# A minibinder against an ArsR-type helix-turn-helix protein

A phenylalanine, the only one in the target's sequence, sat on a helix in the binding site. The target was an HTH ArsR-type domain-containing protein from Actinomycetes, and its partner a three-helix minibinder of 66 residues. However plausible they seem, all the structures and binding effects here were predicted, not measured.

Target sequence: MPTKASGTPLTVLTACCAPVDSAVADDAAQSLATMFKALSDPARVKAMSMLLNAEEVCACDIADGIGKSQATASHHLSILRKAGLVTGEKRGTWVYYRAVPERLAAIGDALALGT

Starting binder: SPRRYAAFAKNSREELEELRRDVRKAIRLLREEARRSGGRLRRKRQRLIDVGVQTFEAAEALLAAQ

Modelled complex:
């Protein structure tokens, strides 16, 4: 069972990006466009489902759960993170990801969704 | 709702068409995933779907007005 993981997760994280630009509500239309583009992929929807089901998931477990290499999973997670849907925190050699539920509430409020 | 349409007032036709396409696909994928994973995530996933439906409706209305 070839599992790949030659320390790549930390390298992918450090090559990823500065996390400062996820300001909520700068432009609700742009935020929604970015968010739904990020969710218009089966692997990313599966990753989101894993993260909504647990408080945190290690990047390696996300890769396994969505059936992709760690490099491919890291790419998908970066897209979700740039869309503001997840955050990542480095702990040792691995990154742990969480969903950002406050983002959904803010978007719903901007659209005046009832219920 | 006027607020919903105001959120997209600056979008071009091309941007609205892309948004509509992406939202439709996202909603479909979210609904398929909901069926596979059962009801545990229903409220959180339903919020995403509800926001998507509202976004789709706004994009549709704005495109029809152009």
């Amino acid at each position: 069972m070839p599992t790949k993981a030659s320390g790549t997760p930390l390298t992918v994280l450090t090559a990823c990006c500065a996390p400062v630009d996820s300001a909520v509500a700068d432009d609700a239309a742009q935020s929604l466009a970015t968010m739904f583009k990020a969710l218009s992929d089966p692997a990313r929807v599966k990753a989101m489902s894993m993260l909504l089901n647990a408080e945190e998931v290690c990047a390696c477990d996300i890769a396994d759960g969505i059936g992709k290499s760690q490099a491919t999973a890291s790419h998908h997670l970066s897209i979700l993170r740039k869309a503001g849907l997840v955050t990542g925190e480095k702990r040792g050699t691995w990154v742990y990801y969480r969903a950002v539920p406050e983002r959904l509430a803010a978007i719903g409020d901007a659209l005046a969704l009832g219920t | 709702s006027p607020r919903r349409y105001a959120a997209f007032a600056k979008n071009s036709r091309e941007e609205l068409e892309e948004l509509r396409r992406d939202v439709r696909k996202a909603i479909r994928l979210l609904r398929e995933e909901a069926r596979r994973s059962g009801g545990r995530l229903r409220r959180k996933r339903q919020r995403l779907i509800d926001v998507g439906v509202q976004t789709f409706e706004a994009a549709e209305a704005l495109l029809a007005a152009q």

Each mutant was made from the best design so far and compared with it.

## V51R

We began on the binder's third helix, where V51 rested against that phenylalanine, the target's F36. With the change to arginine, predicted affinity worsened sharply. No reliable bound arrangement emerged, probably because a long, charged side chain suited this oily spot poorly.

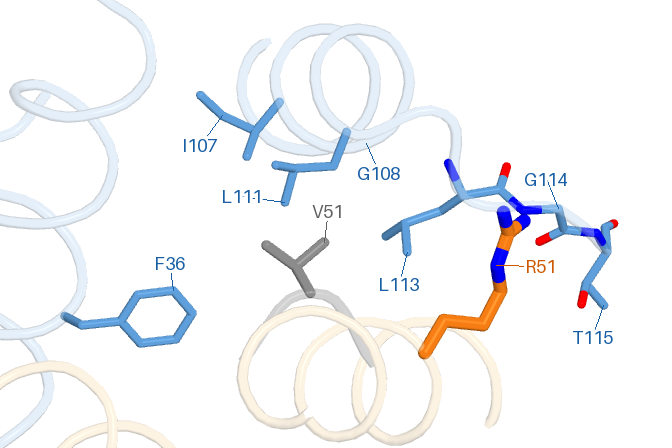
V51R laid onto the earlier design's pose near target F36, L111 and L113, with the old side chain gray, the new one orange and target residues blue. In every panel, a dashed line is a polar contact in that particular model; only those that persist from model to model count as bonds in the text.

## R47N

The binder's R47, which only grazed target L104, A105, G108 and D109, became asparagine. Between this mutant and the best design so far, the prediction favored neither. N47 found no steady partner, and binder Q54 left target L113, so these contacts seemed to matter little.

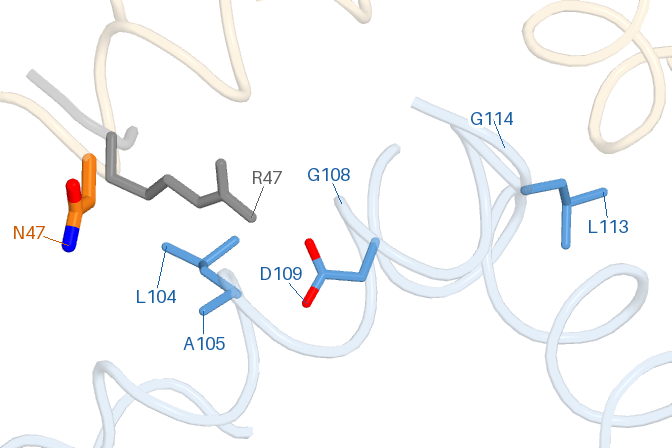
R47N beside target L104, A105, G108 and D109.

## V51N

Asparagine next replaced the binder's V51, against target F36. This mutant's predicted affinity decreased greatly. It could not be placed with confidence, suggesting that even a small, neutral polar group was a poor substitute for valine's hydrocarbon.

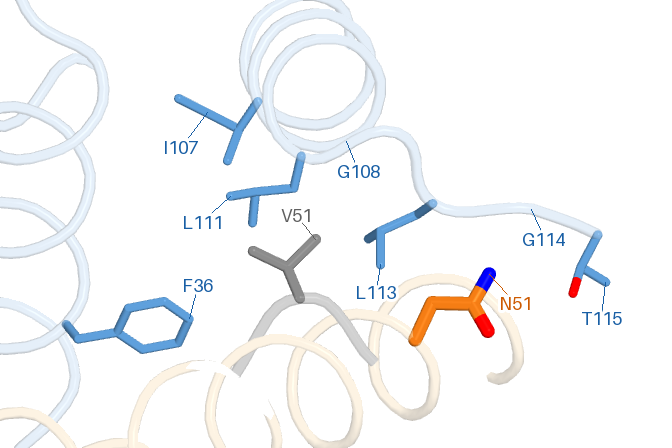
V51N laid onto the earlier design's pose near target F36, L111 and L113.

## V51D

The same valine facing target F36 was changed to aspartate. The mutant showed much reduced binding in the model. Its placement was uncertain, and the likely problem was the cost of pulling a carboxylate out of water onto a nonpolar surface.

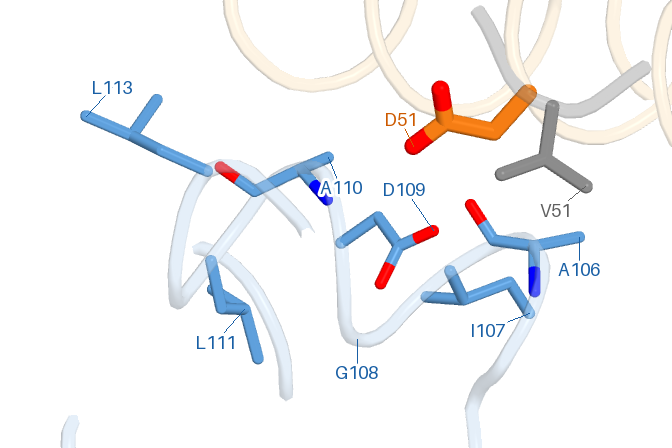
V51D with target I107, G108, D109 and L111.

## R47A

Alanine replaced binder R47, removing the long side chain that brushed target L104, A105, G108 and D109. The modelled association seemed to hold. A47 made no lasting contact, and as with asparagine, the arginine appeared dispensable.

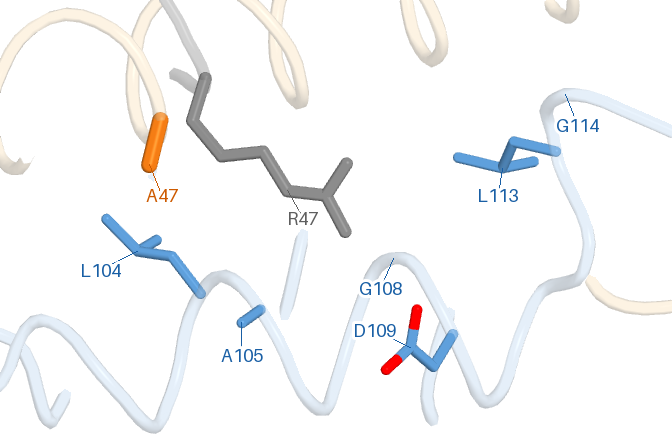
R47A near target L104, A105, G108 and D109.

## V23W

On the binder's second helix, V23 also leaned on target F36. With tryptophan there, computed affinity worsened drastically. No convincing complex formed. Tryptophan is hydrophobic too, so the trouble was presumably its size.

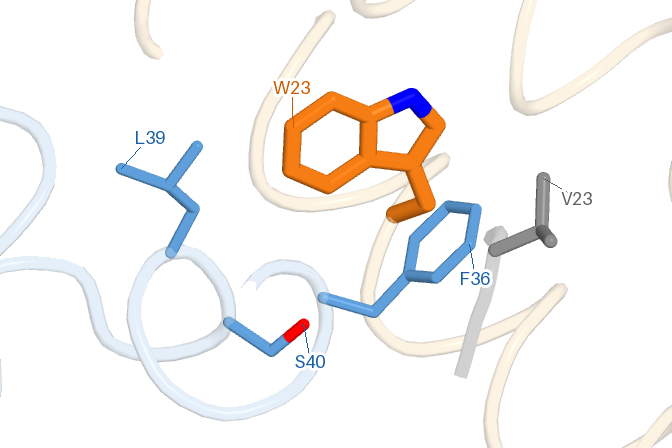
V23W with target F36, L39 and S40.

## R4L

On the binder's first helix, R4 just reached target L111, and it became leucine. Of the two designs, the better predicted binder was the mutant. L4 nestled against target L111 and L113, while binder A7 met target A25. Leucine probably matched those nonpolar neighbors better than a charged group did. R4L was carried forward.

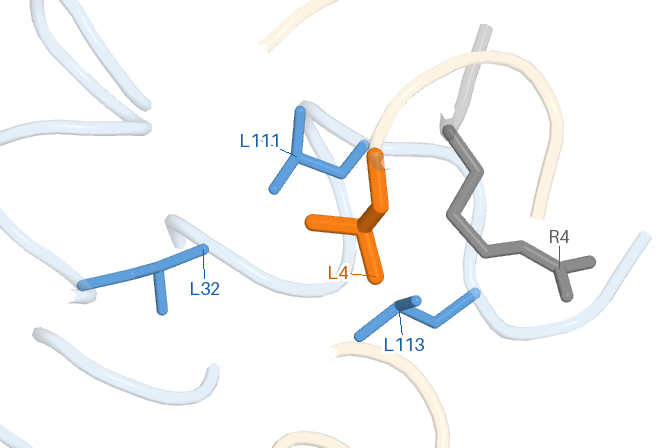
R4L with target L32, L111 and L113.

## L29F

Binder L29 lay across target S40, D41, P42 and V45, and was changed to phenylalanine. The mutant's predicted affinity was maintained. The ring covered the same residues, apparently to no extra benefit. Elsewhere, binder V51 gained target L32, while binder A7, K44 and Q54 lost packing. Leucine stayed.

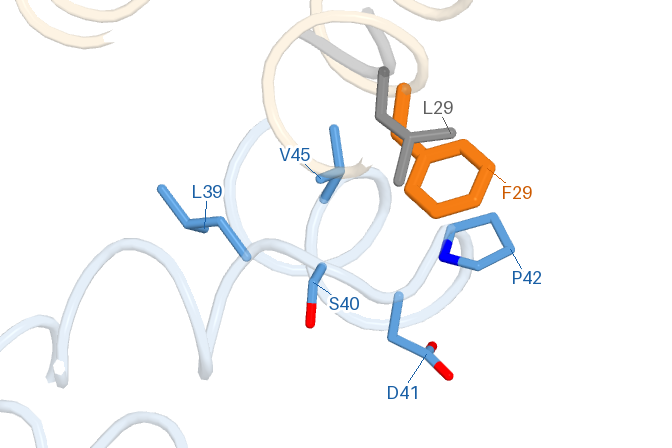
L29F beside target S40, D41, P42 and V45.

## L29N and K44D

Here binder L29, on that same patch, became asparagine, and binder K44, against target L52 and P101, became aspartate. The mutant showed essentially unchanged binding in the prediction. N29 hydrogen-bonded to the target backbone at L39 and S40 and still touched P42 and V45, while D44 met target L104. Hydrogen bonds may have offset lost packing, though neither change was tested alone. Neither was kept.

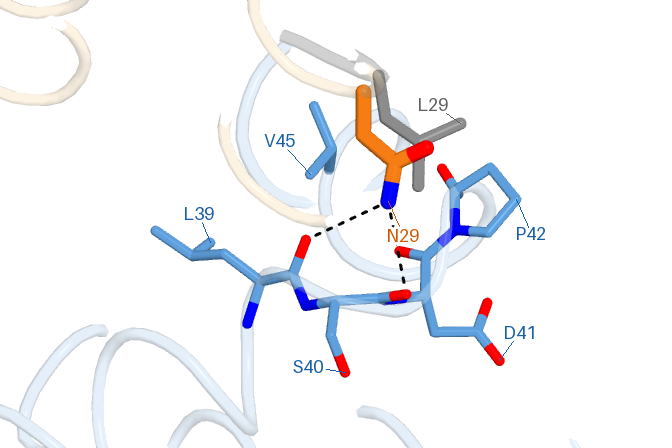
L29N with target L39, S40, P42 and V45.

## F8A

The binder's F8, seated on target A29 and L32, was cut back to alanine. The modelled association seemed to deteriorate severely. A8 had no stable contact, the binder shifted, and its Q54 moved from target L113 to L111. The ring had probably anchored the first helix.

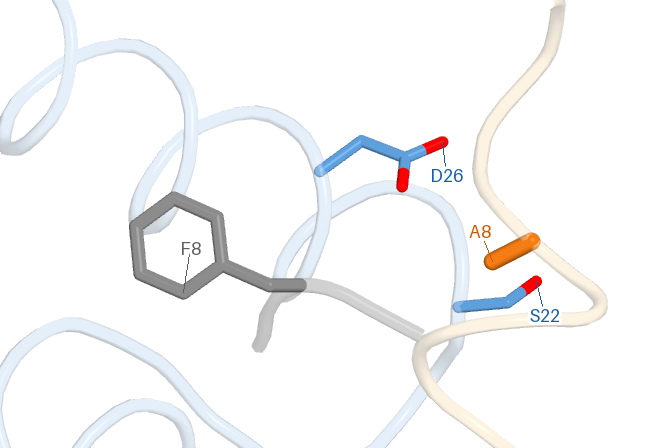
F8A near target S22 and D26, with the old binder laid onto the new pose.

## E33R

Binder E33 touched target V45 and S49 and hydrogen-bonded to the serine. After a change to arginine, expected affinity was far worse. R33 lay near the target's like-charged K46, the binder moved, and its L29 lost target S40. Repulsion was a plausible cause.

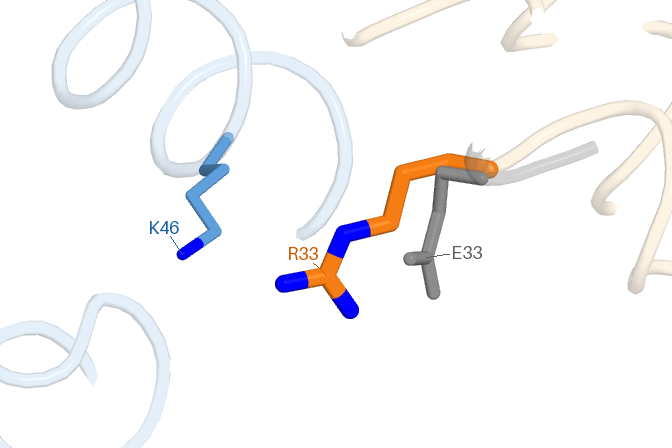
E33R near target K46, with the old binder laid onto the new pose.

## V23G

Glycine replaced binder V23, which pressed on target F36. The better predicted binder, by a wide margin, was the best design so far. G23 hardly reached the ring, and binder K44 lost target L52. Taken with tryptophan, this suggested a space that needed filling but had little room to spare.

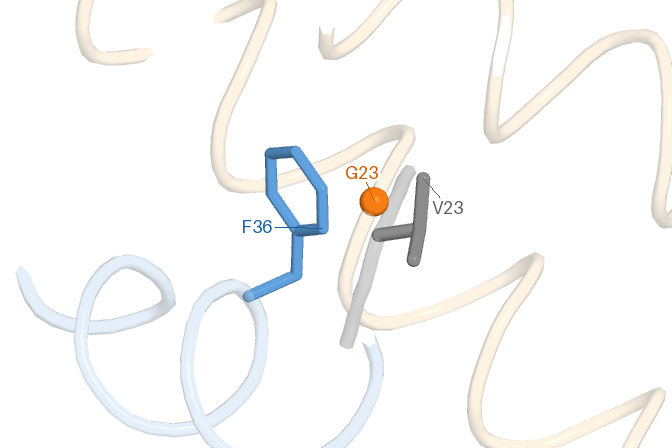
V23G beside target F36.

## K25L and L29Y

Binder K25, against target S40, became leucine, and binder L29, over target S40, D41, P42 and V45, became tyrosine. Computed affinity stayed about level. Both residues kept their partners. Binder V51 gained target L32, while binder A7, K44 and Q54 lost packing. The patch again seemed tolerant, and the changes were not kept.

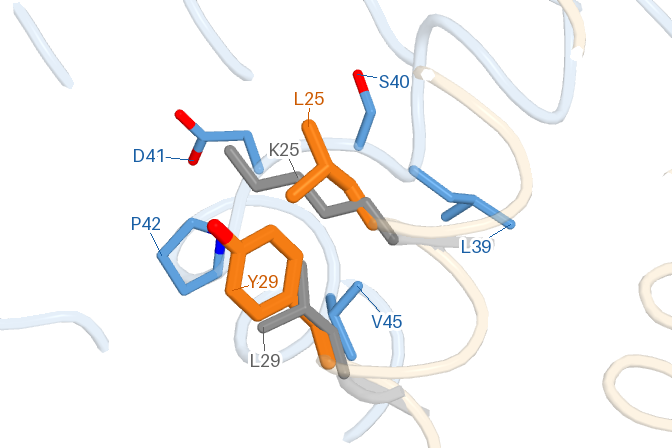
L29Y and K25L with target S40, D41, P42 and V45.

## L19G

The binder's L19, which covered target A33, became glycine. This mutant showed greatly reduced predicted binding, with no dependable placement on the target. Glycine may have both emptied a hydrophobic contact and loosened the second helix.

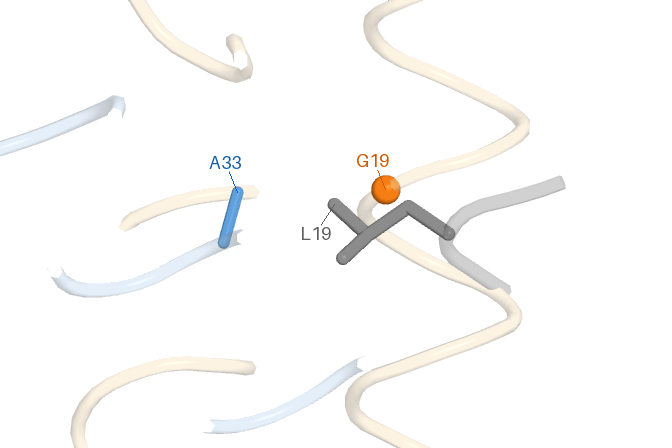
L19G with target A33.

## A26Q and V51L

Binder A26, against target L39, became glutamine, while binder V51, against target F36, became leucine. The computed association seemed to deteriorate markedly. Yet Q26 reached target F36 and L39, and L51 reached L32, F36 and G108. Binder D22 also gained target F36, but binder E33 and K44 lost their packing on V45 and L52, respectively. Crowding was possible, although neither change could be singled out.

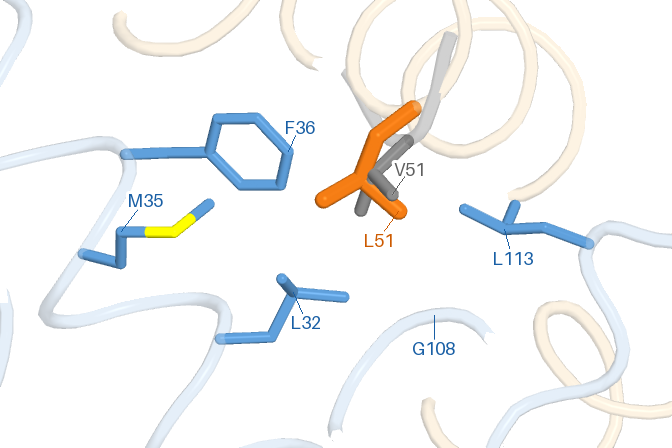
V51L among target L32, F36 and G108.

## L48Y

Binder L48 sat against target L39 and L104. With the change to tyrosine, predicted affinity improved. Y48 touched target M35, L52, L85 and L104, so the ring probably filled a broad hydrophobic hollow more fully. Binder S1 and K44 gained hydrogen bonds to the target backbone at L111 and L52, and binder K10 met target D26, though binder L4 and A7 lost some packing. L48Y was kept alongside R4L.

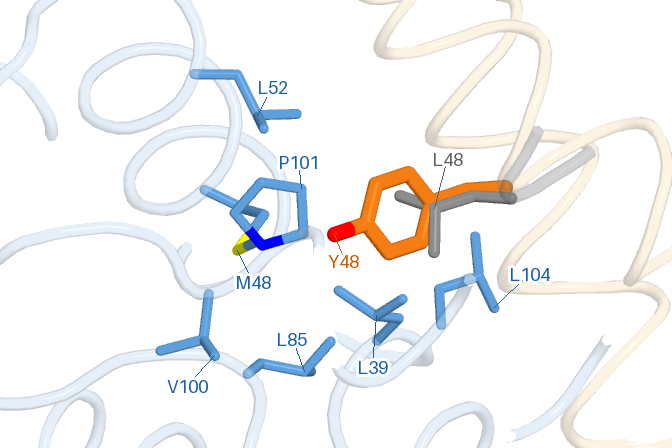
L48Y among target L39, L52, L85 and L104.

## E33Q

Binder E33, now resting on target V45, became glutamine. The mutant's predicted affinity fell steeply, and no trustworthy complex emerged. Glutamine has nearly glutamate's shape but no charge, so this result and E33R both pointed to a need for negative charge near target K46.

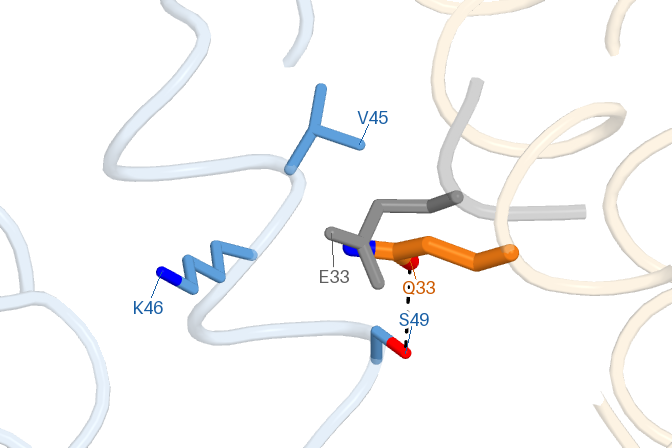
E33Q with target V45, K46 and S49.

## K44L

Leucine replaced binder K44, which hydrogen-bonded to the backbone of target L52. The mutant showed about the same modelled binding. L44 packed against L52 instead, apparently an even trade, and lysine was retained.

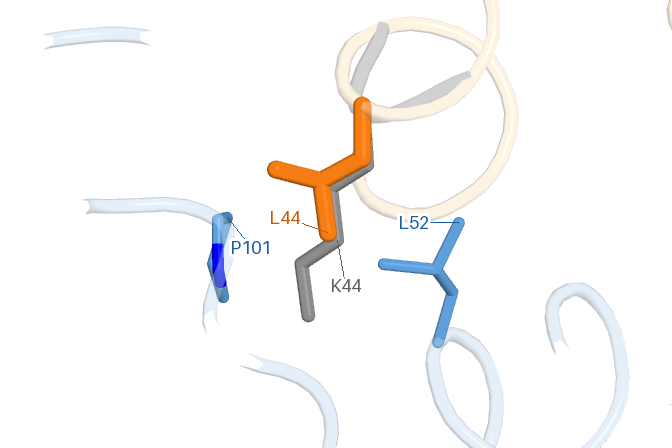
K44L near target L52 and P101.

## R45L and T55L

Binder R45 hydrogen-bonded to target S49, and binder T55 skimmed target L32 and F36. With both changed to leucine, the predicted association seemed to improve. L45 lay against target L52, and L55 against L32 and F36. Among other adjustments, binder D22 gained a salt bridge to target K37, while binder Y48 left target M35. Added hydrophobic packing probably helped, but the credit could not be divided. Both changes were kept.

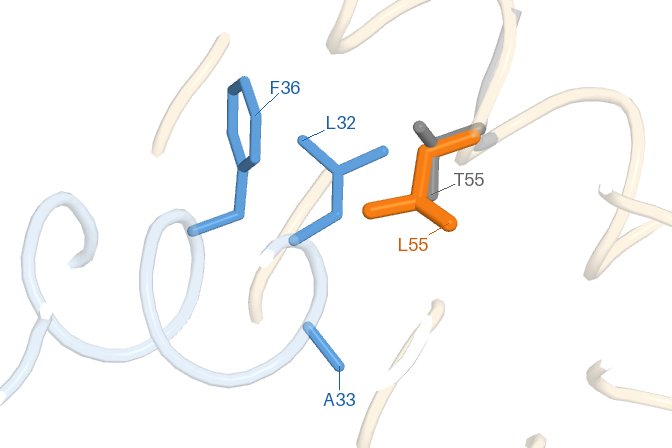
T55L with target L32, A33 and F36.

## What this target wanted from a binder

The best design overall carried R4L, R45L, L48Y and T55L. It ranked far above the start in predicted binding, with a confidently modelled interface.

Final binder: SPRLYAAFAKNSREELEELRRDVRKAIRLLREEARRSGGRLRRKLQRYIDVGVQLFEAAEALLAAQ

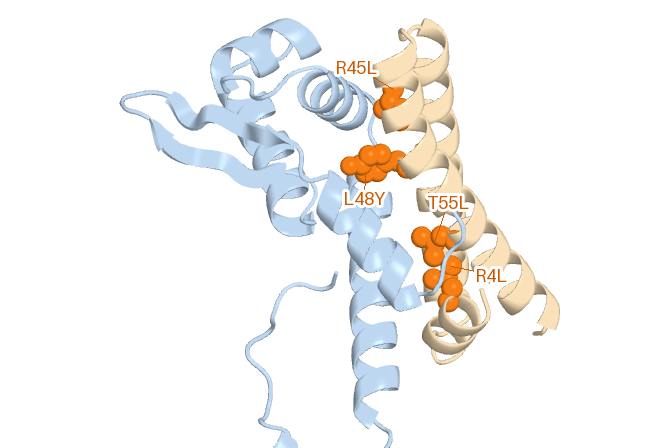
The whole final complex, with the target pale blue, the binder pale orange and side chains that differ from the start as orange spheres.

The predictions favored a snug nonpolar surface around target F36, supplied by valines at binder positions 23 and 51. Beside it, they favored the binder's aromatic F8 and aliphatic L19 over target A29 and A33. They rewarded extending that surface with leucine at position 4 against target L111 and L113, tyrosine at 48 among target M48, L52, L85 and L104, and leucines at 45 and 55 as a pair.

Among the polar contacts, they favored glutamate at binder position 33, which in the final model formed a salt bridge with target K46 and a hydrogen bond with S49. Binder E18 and D22 paired with target K37, but were never varied. Positions 25, 29, 44 and 47 tolerated what was tried, without predicted gain.

What the predictions argued against in the binder was a polar or charged residue at 51, too much or too little bulk at 23, stripping the side chain at 8 or 19, enlarging 26 and 51 together, and neutralizing or reversing the charge at 33.